# Side-chain choices in a minibinder against a bacterial YjbQ family protein

The binder covers a surface of the target, a bacterial YjbQ family protein, that is built mostly from loops. A tryptophan, a threonine and exposed backbone lie between two patches of charged side chains.

Target sequence: MVRYLEIRSRAKAEFIDITSMVREQVRGSGVTCGICHIFVLHTTAGLTINEGADPAVQRDILTYLDRLVPRDPYFTHKEGNSDAHIKSTLTGTSLTVFFNEGKLLLGTWQSIYLCEFDGPRQRKVALKIVSC

The starting design is a helical minibinder of 74 residues that meets this surface with helices 2 and 3.

Starting sequence: GGLKYAKQARILVNAVEKAKDKKEALKKAFKIIHRIADELEADEKLTPDEREIEQSLLRSFKGQLNKMREKANQ

Predicted structure:
Amino acid sequence: MVRYLEIRSRAKAEFIDITSMVREQVRGSGVTCGICHIFVLHTTAGLTINEGADPAVQRDILTYLDRLVPRDPYFTHKEGNSDAHIKSTLTGTSLTVFFNEGKLLLGTWQSIYLCEFDGPRQRKVALKIVSC
Amino acid sequence: GGLKYAKQARILVNAVEKAKDKKEALKKAFKIIHRIADELEADEKLTPDEREIEQSLLRSFKGQLNKMREKANQ
């Protein structure tokens, strides 16, 4: 069974904490032990697990990604958003999170982020929950 | 499970609030709260519910330390 999250981004580039949404999907599944596979259904967004306690971490990551992948007049993609496609490729588009007794197995500082690189946009994330 | 780790973090935050040298206290505090989190993660006696509650509170207390650091750097 595949479940979906609908997430609206509000900026060109931002990290959106989707941890609570993932928790609710695992809880709503009735499965108490297993694996949650998470997959973003877009080529200009990504997924990562990173620190949730300090917003400076997300800001620094986004700032550095802009330095690493600036807009380049020699890009040939006519929509003009190759920088977002590259950031999506570098970040990755899937995650695996274990859960037990209905709780995600995350470290103290870890949150699950949808990484927007070409917003504002509506984004769709698929979850596959597999029981133990 | 009686919020052992969150209580340690609260005591730490209170100590930083009282410190005269905030920058020095904050350097030490970040090392200590990370150590508390490491101990929390290694504690096999916690239930998943208890661990989640403790982690949530530690995140909140680290957030308070981050705010104090930003203020101290002004």
């Amino acid at each position: 069974m595949v479940r979906y999250l609908e997430i609206r981004s509000r900026a060109k580039a931002e990290f959106i904490d989707i941890t609570s949404m993932v928790r609710e999907q695992v809880r709503g599944s009735g499965v108490t032990c297993g694996i949650c596979h998470i997959f973003v259904l877009h080529t200009t967004a990504g997924l990562t697990i990173n620190e949730g306690a300090d917003p400076a971490v997300q800001r620094d990551i986004l700032t550095y990604l802009d330095r690493l992948v600036p807009r380049d007049p020699y890009f040939t993609h006519k929509e003009g958003n190759s920088d977002a496609h590259i950031k999506s490729t570098l970040t990755g588009t899937s995650l695996t999170v274990f859960f037990n007794e209905g709780k995600l197995l995350l470290g103290t500082w870890q949150s699950i982020y949808l990484c927007e690189f070409d917003g504002p946009r509506q984004r769709k994330v698929a979850l596959k929950i597999v029981s133990c | 499970g009686g919020l052992k780790y969150a209580k340690q973090a609260r005591i730490l935050v209170n100590a930083v609030e009282k410190a005269k040298d905030k920058k020095e206290a904050l350097k030490k505090a970040f090392k200590i709260i990370h150590r508390i989190a490491d101990e929390l993660e290694a504690d096999e006696k916690l239930t998943p519910d208890e661990r989640e509650i403790e982690q949530s509170l530690l995140r909140s207390f680290k957030g308070q330390l981050n705010k104090m650091r930003e203020k101290a750097n002004q």

All structures and effects on binding described here are computed predictions, not measurements. Each variant is made from the template, meaning the best design so far, and compared with it. Residues belong to the binder unless marked as the target's.

## 1. I33L

I33, on helix 2, rests against target W109. Leucine here leaves predicted binding about the same. It touches the same ring, so the two equally sized aliphatic side chains appear interchangeable. The template keeps isoleucine.

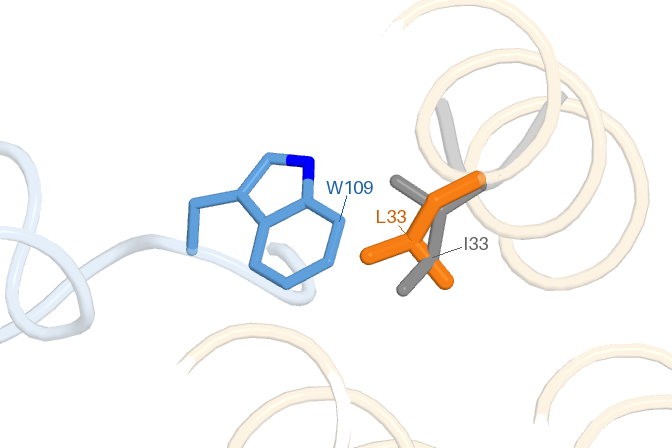
I33L beside target W109, with the old side chain in gray, the new one in orange and the target in blue. Only one of the repeated predictions is pictured each time, with dashes for its possible hydrogen bonds; the text goes by what most predictions agree on, which may be fewer bonds.

## 2. L58K

On helix 3, L58 lies against target T108 and W109. Changing it to lysine brings a large predicted loss, and the binder can no longer be placed reliably. The likely cost is burying a charge where a nonpolar side chain covered the tryptophan.

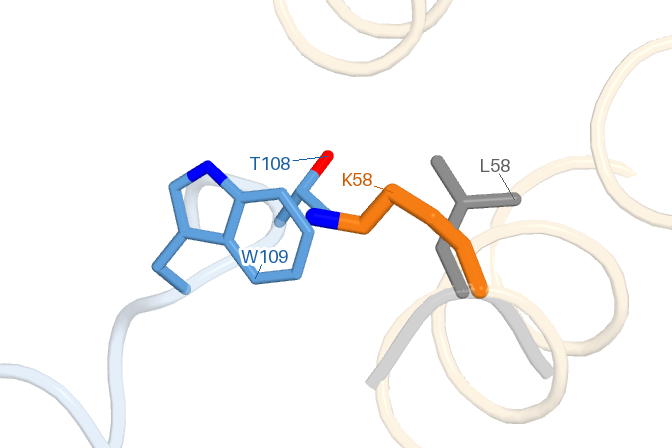
L58K laid onto the template's pose, with target T108 and W109.

## 3. L58M

Methionine replaces the same leucine beside target T108 and W109. The predicted effect is neutral, and L58 stays. Methionine keeps both contacts, which suggests that this position accepts a different shape if it remains hydrophobic.

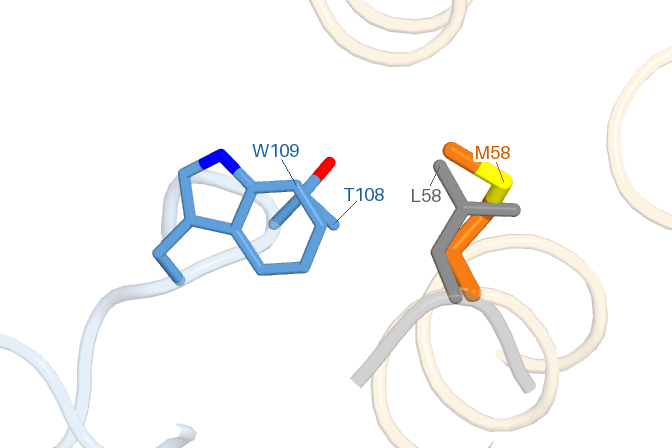
L58M next to target T108 and W109.

## 4. N66V

N66, on helix 3, hydrogen-bonds to the backbone of target A53 and touches target D54. Valine is predicted to strengthen binding, and this variant becomes the template.

V66 still meets target D54, but the hydrogen bond is gone, as is one between R59 and the backbone of target Q110. The contacts do not readily explain the gain, though valine may be cheaper to strip of water than an amide.

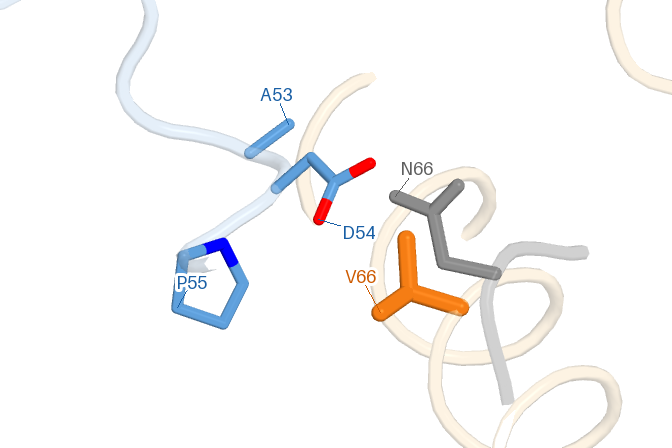
N66V with target A53, D54 and P55.

## 5. L40Y

L40, on helix 2, only grazes target T108. With tyrosine there, the variant is predicted to bind worse and is set aside. The ring comes into no closer contact. Elsewhere, R59 gains hydrogen bonds and moves away from target R23, while E52 loses its salt bridge to that arginine. These mixed shifts leave the cause unclear.

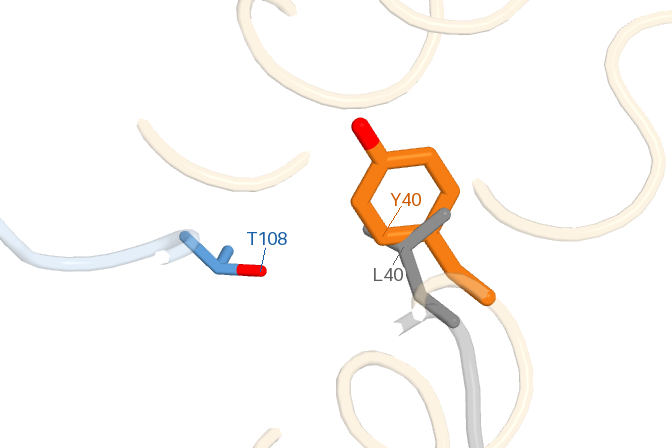
L40Y near target T108.

## 6. P48A and E52F

Early in helix 3, P48 touches target E101 and K103, and E52 forms salt bridges with target R23 and K103. Mutating them to alanine and phenylalanine gives a predicted gain, and both join the template.

A48 contacts target E101, and F52 lies against target R23 and K103. R59 also gains hydrogen bonds to target S111 and the backbone of target Q110. An aromatic ring may suit the long, positively charged side chains of this patch, but the comparison does not separate the two mutations.

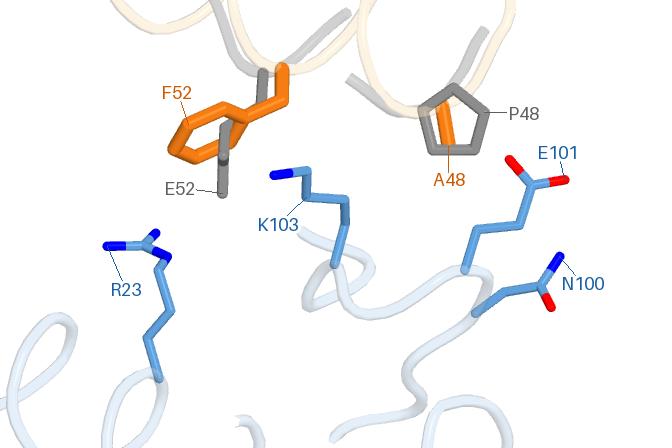
P48A and E52F among target R23, N100, E101 and K103.

## 7. Q55Y and R59L

Both mutations fall in the middle of helix 3. Q55 hydrogen-bonds to the backbone of target L106 and touches target T108. R59 bonds to target S111 and to the backbone of target T108, W109 and Q110.

The predicted effect is strongly negative, with no dependable model of the complex. Leucine cannot make arginine's hydrogen bonds and tyrosine may crowd the loop, so either could contribute.

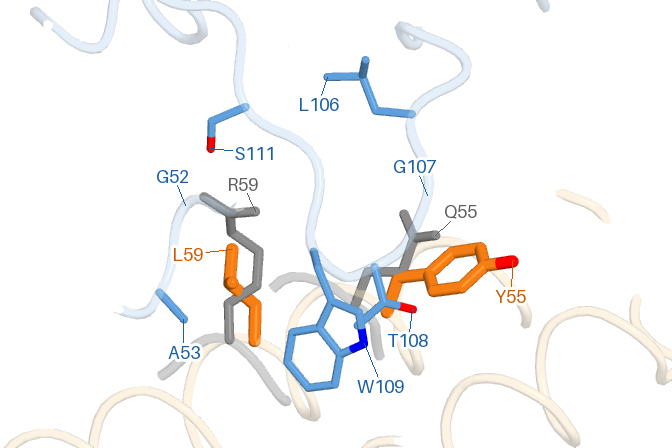
Q55Y and R59L with target G52, A53, L106 to W109 and S111.

## 8. Q55K and G63Q

Lysine replaces Q55, the partner of the target L106 backbone, and glutamine replaces G63, which sits farther along helix 3 and scarcely reaches target A53. Predicted binding is essentially unchanged, so neither is kept. K55 preserves the backbone bond and the contact with target T108, while Q63 settles against target A53. Another flexible hydrogen-bond donor seems acceptable at 55, at least in this pairing.

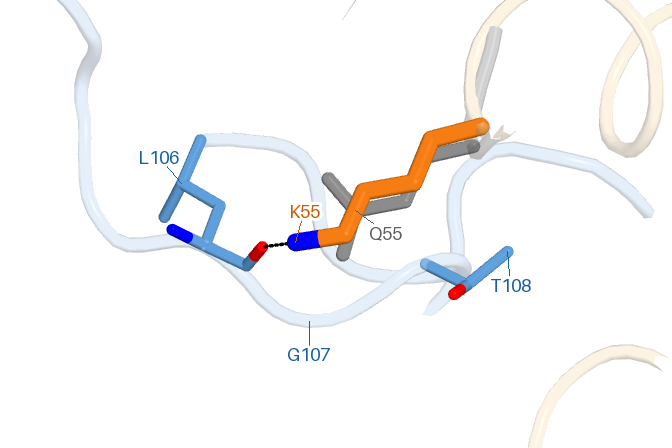
Q55K beside target L106, G107 and T108.

## 9. A37E and R59Y

A37, on helix 2, sits against target T108 and W109, and R59 bonds to the backbone of that loop. Glutamate and tyrosine in their places are predicted to diminish binding sharply. No trustworthy arrangement emerges. Glutamate may be too large and charged for alanine's space, and a rigid tyrosine is unlikely to reproduce arginine's bonding.

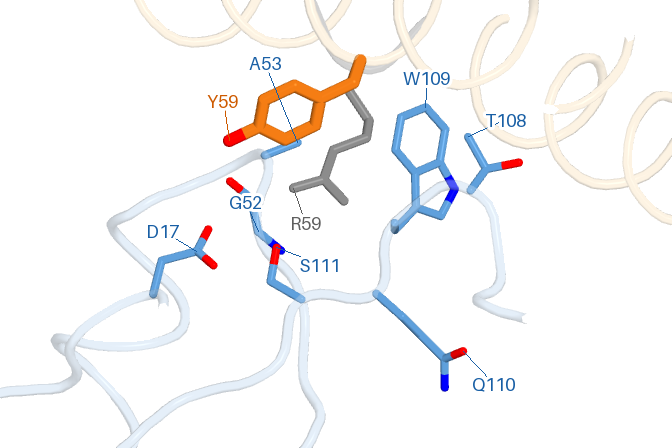
R59Y laid onto the template's pose, with target D17, G52, A53 and T108 to S111.

## 10. A48W and R59Q

A48, which touches target E101, becomes tryptophan, and R59, bonded along target T108 to S111, becomes glutamine. The result is a large predicted loss. W48 lies against target F99, N100 and L105 instead. Q59 touches target G52 and A53 but bonds only to the backbone of target T108. The thinner network is a plausible cause, although the bulky tryptophan may share the blame.

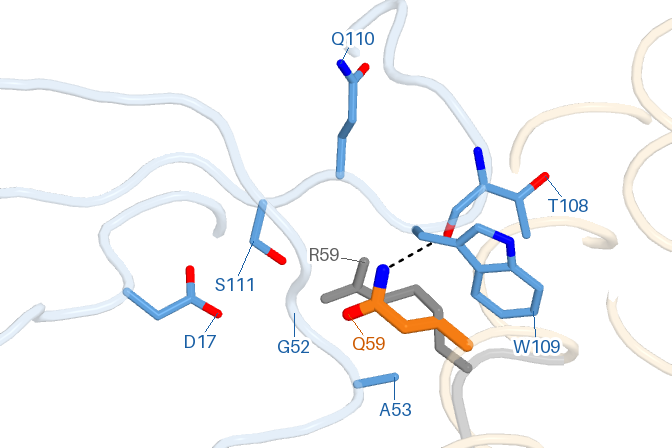
R59Q with target D17, G52, A53 and T108 to S111.

## 11. Q55H and V66L

Histidine takes the place of Q55 at the target L106 backbone, and leucine that of V66 beside target D54. This variant is predicted to bind far worse. H55 touches target G107 and T108 and hydrogen-bonds to the threonine, giving up the backbone bond, while L66 still meets target D54. The change of bonding partner may matter, but leucine's part cannot be excluded.

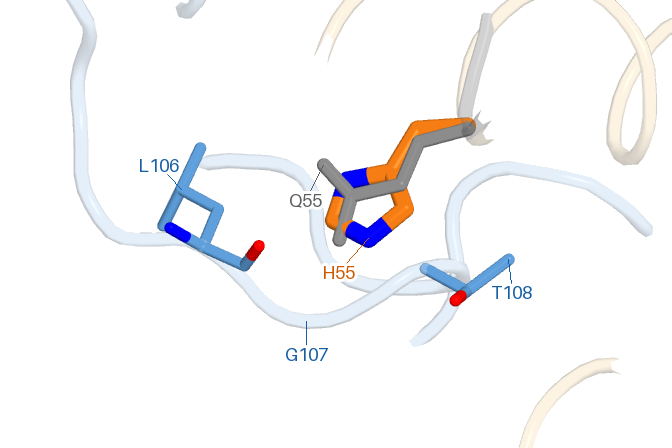
Q55H alongside target L106, G107 and T108.

## 12. R59L

Here leucine alone replaces R59, which bonds along target T108 to S111. The mutation is predicted to weaken binding. L59 touches target G52, A53 and W109 without forming hydrogen bonds, so nonpolar contact apparently cannot make up for them. The loss is milder than in variant 7, suggesting that Q55Y adds harm there.

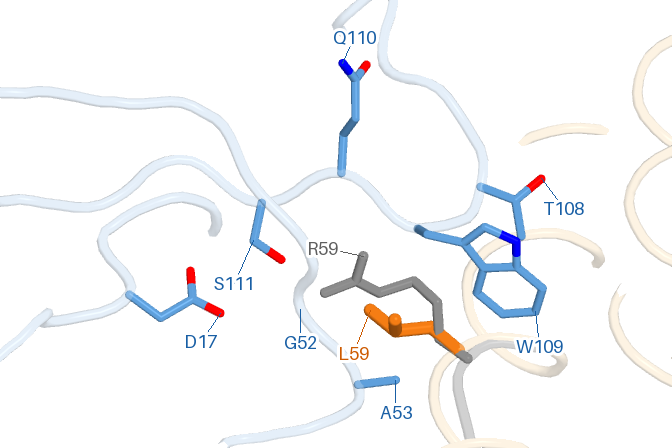
R59L facing target D17, G52, A53 and T108 to S111.

## 13. I33F

Phenylalanine is substituted for I33, a neighbor of target W109. A large predicted loss follows. F33 still touches the tryptophan, so the contacts alone do not account for it. Since leucine is tolerated, the larger, flat ring probably fits this space poorly.

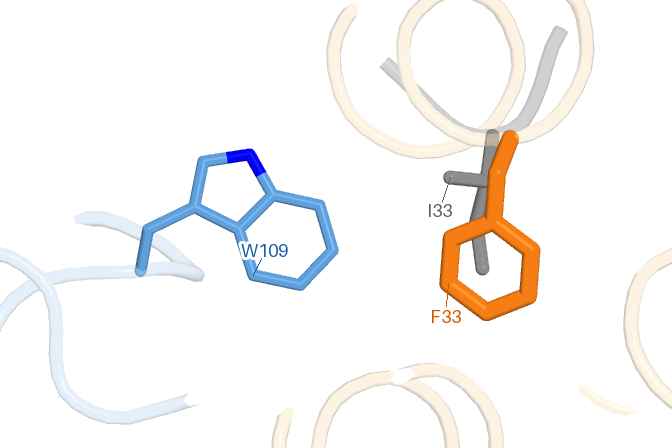
I33F beside target W109.

## 14. R59N

R59, with its bonds to the target T108 to S111 loop, is changed to asparagine. The predicted effect is strongly negative, and the binder's placement becomes uncertain. Asparagine is probably too short to span the loop. It fares worse than leucine, so polarity alone does not seem sufficient.

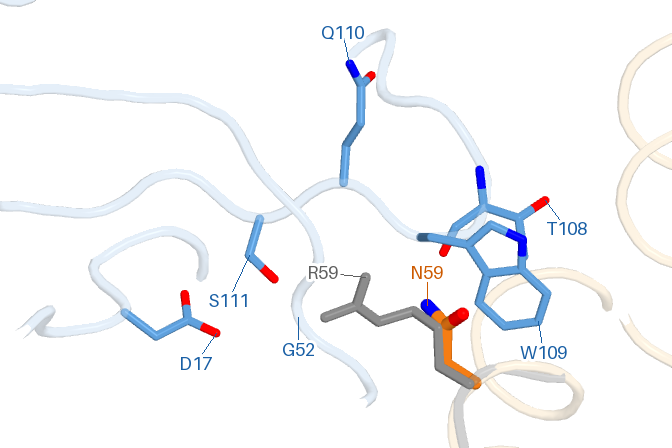
R59N laid onto the template's pose, with target D17, G52 and T108 to S111.

## 15. D49Y and R59W

D49, on helix 3, forms a salt bridge with target K103, while R59 bonds to the loop around target W109. Tyrosine at 49 and tryptophan at 59 are together predicted to diminish binding. Y49 leans on target K103, and W59 on target G52, A53 and S111. Both trade polar bonds for packing, which seems not to repay the combined cost.

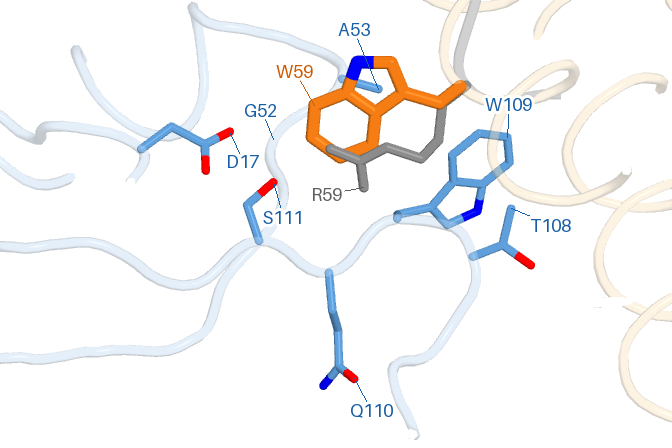
R59W among target D17, G52, A53 and T108 to S111.

## 16. F52E and R59N

F52, lying against target R23 and K103, returns to glutamate, and R59, on the target T108 to S111 loop, becomes asparagine. The variant is predicted to bind worse. E52 recovers its salt bridges, and N59 touches target W109 but bonds only to the backbone of target T108. The missing arginine bonds probably contribute, though it is unclear why the loss is smaller than with R59N alone.

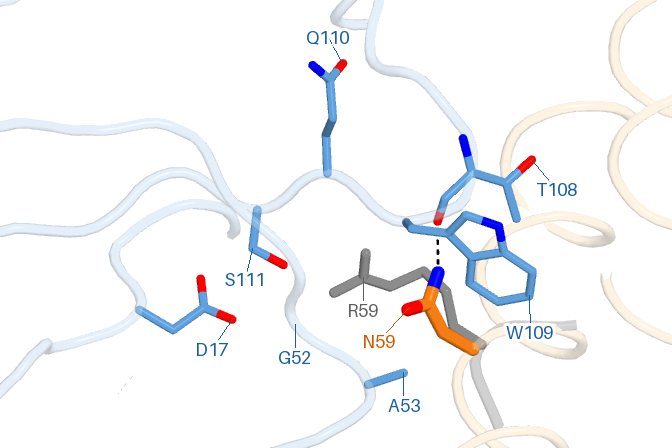
R59N with target D17, G52, A53 and T108 to S111.

## 17. A48Y and Q55Y

Tyrosines replace A48, next to target E101, and Q55, at the target L106 backbone. They are predicted to weaken binding greatly, and no reliable complex is obtained. Crowding at 55 would fit the losses in the other variants with a ring there, but each of those also carries a second mutation.

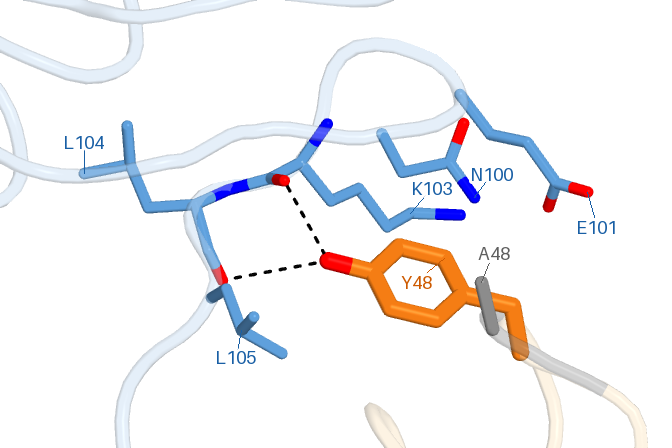
A48Y near target N100, E101, K103, L104 and L105.

## 18. H34D and E41D

On helix 2, H34 rests on target W109, and E41 hydrogen-bonds to the side chain and backbone of target T108. Aspartate at both positions is predicted to boost binding greatly, and the pair enters the template.

D34 now hydrogen-bonds to target W109, presumably through the indole NH. D41 keeps the threonine bonds and also fits against target G107 and T108. The new bond and the shorter, less mobile acid may both help, but neither is tested alone.

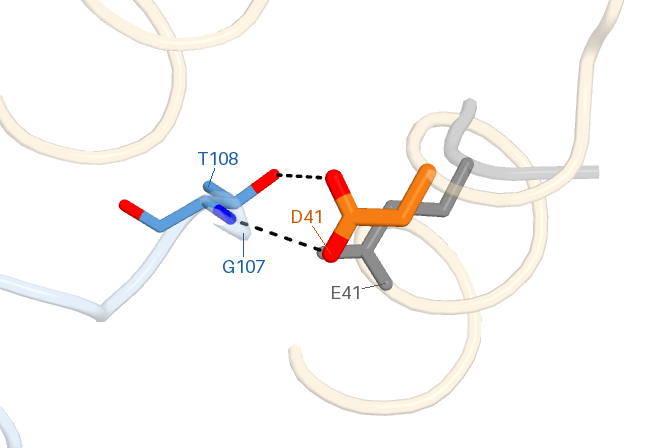
E41D beside target G107 and T108.

## 19. D34W and K62H

D34, bonded to target W109, becomes tryptophan. K62 on helix 3, which forms a salt bridge with target E51 and touches target A53 and W109, becomes histidine. The predicted loss is large.

Both new rings contact target W109, but the hydrogen bond and salt bridge disappear. I33 and L58 also lose touch with target W109, and R59 with target G52, suggesting that the added bulk disturbs the surrounding fit.

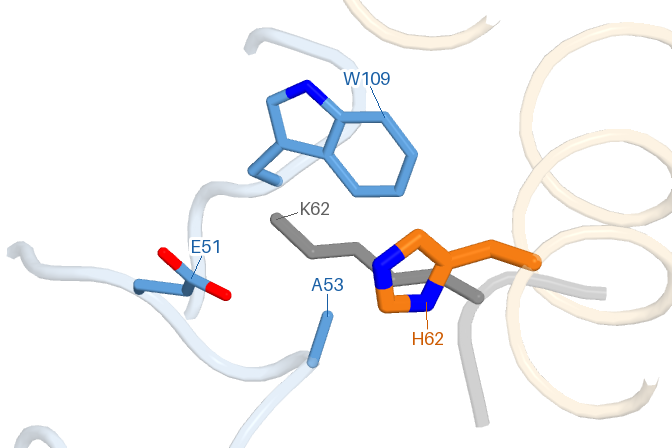
K62H with target E51, A53 and W109.

## The best design and what the target favors

Variant 18 is the best overall. It carries H34D, E41D, P48A, E52F and N66V, has a confidently modelled interface, and is predicted to bind far better than the starting design.

Final sequence: GGLKYAKQARILVNAVEKAKDKKEALKKAFKIIDRIADELDADEKLTADERFIEQSLLRSFKGQLVKMREKANQ

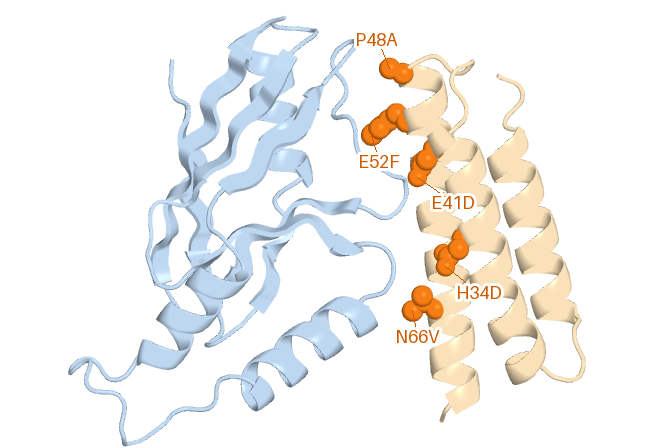
The final complex, with the target in pale blue, the binder in pale orange and the side chains that differ from the start as orange spheres.

The predictions favor a close, nonpolar fit around target W109: isoleucine or leucine at 33, leucine or methionine at 58, and the original alanine at 37. They also favor hydrogen bonds along that loop, from the aspartate pair at 34 and 41, a flexible donor at 55 and especially arginine at 59. Every variant lacking that arginine shows a predicted loss.

On the flanks, the favored residues are A48 with F52 near target E101, R23 and K103, and valine at 66 against target D54. The best design also retains salt bridges from D49, K62 and R69 to target K103, E51 and D54, respectively, though none is tested in isolation.

The predictions argue against replacing R59, placing lysine at 58, or putting an aromatic ring at 33 or 40. On the weaker evidence of paired mutations, they also disfavor glutamate at 37, bulky aromatics at 34 and 48, and rings at 55 and 62.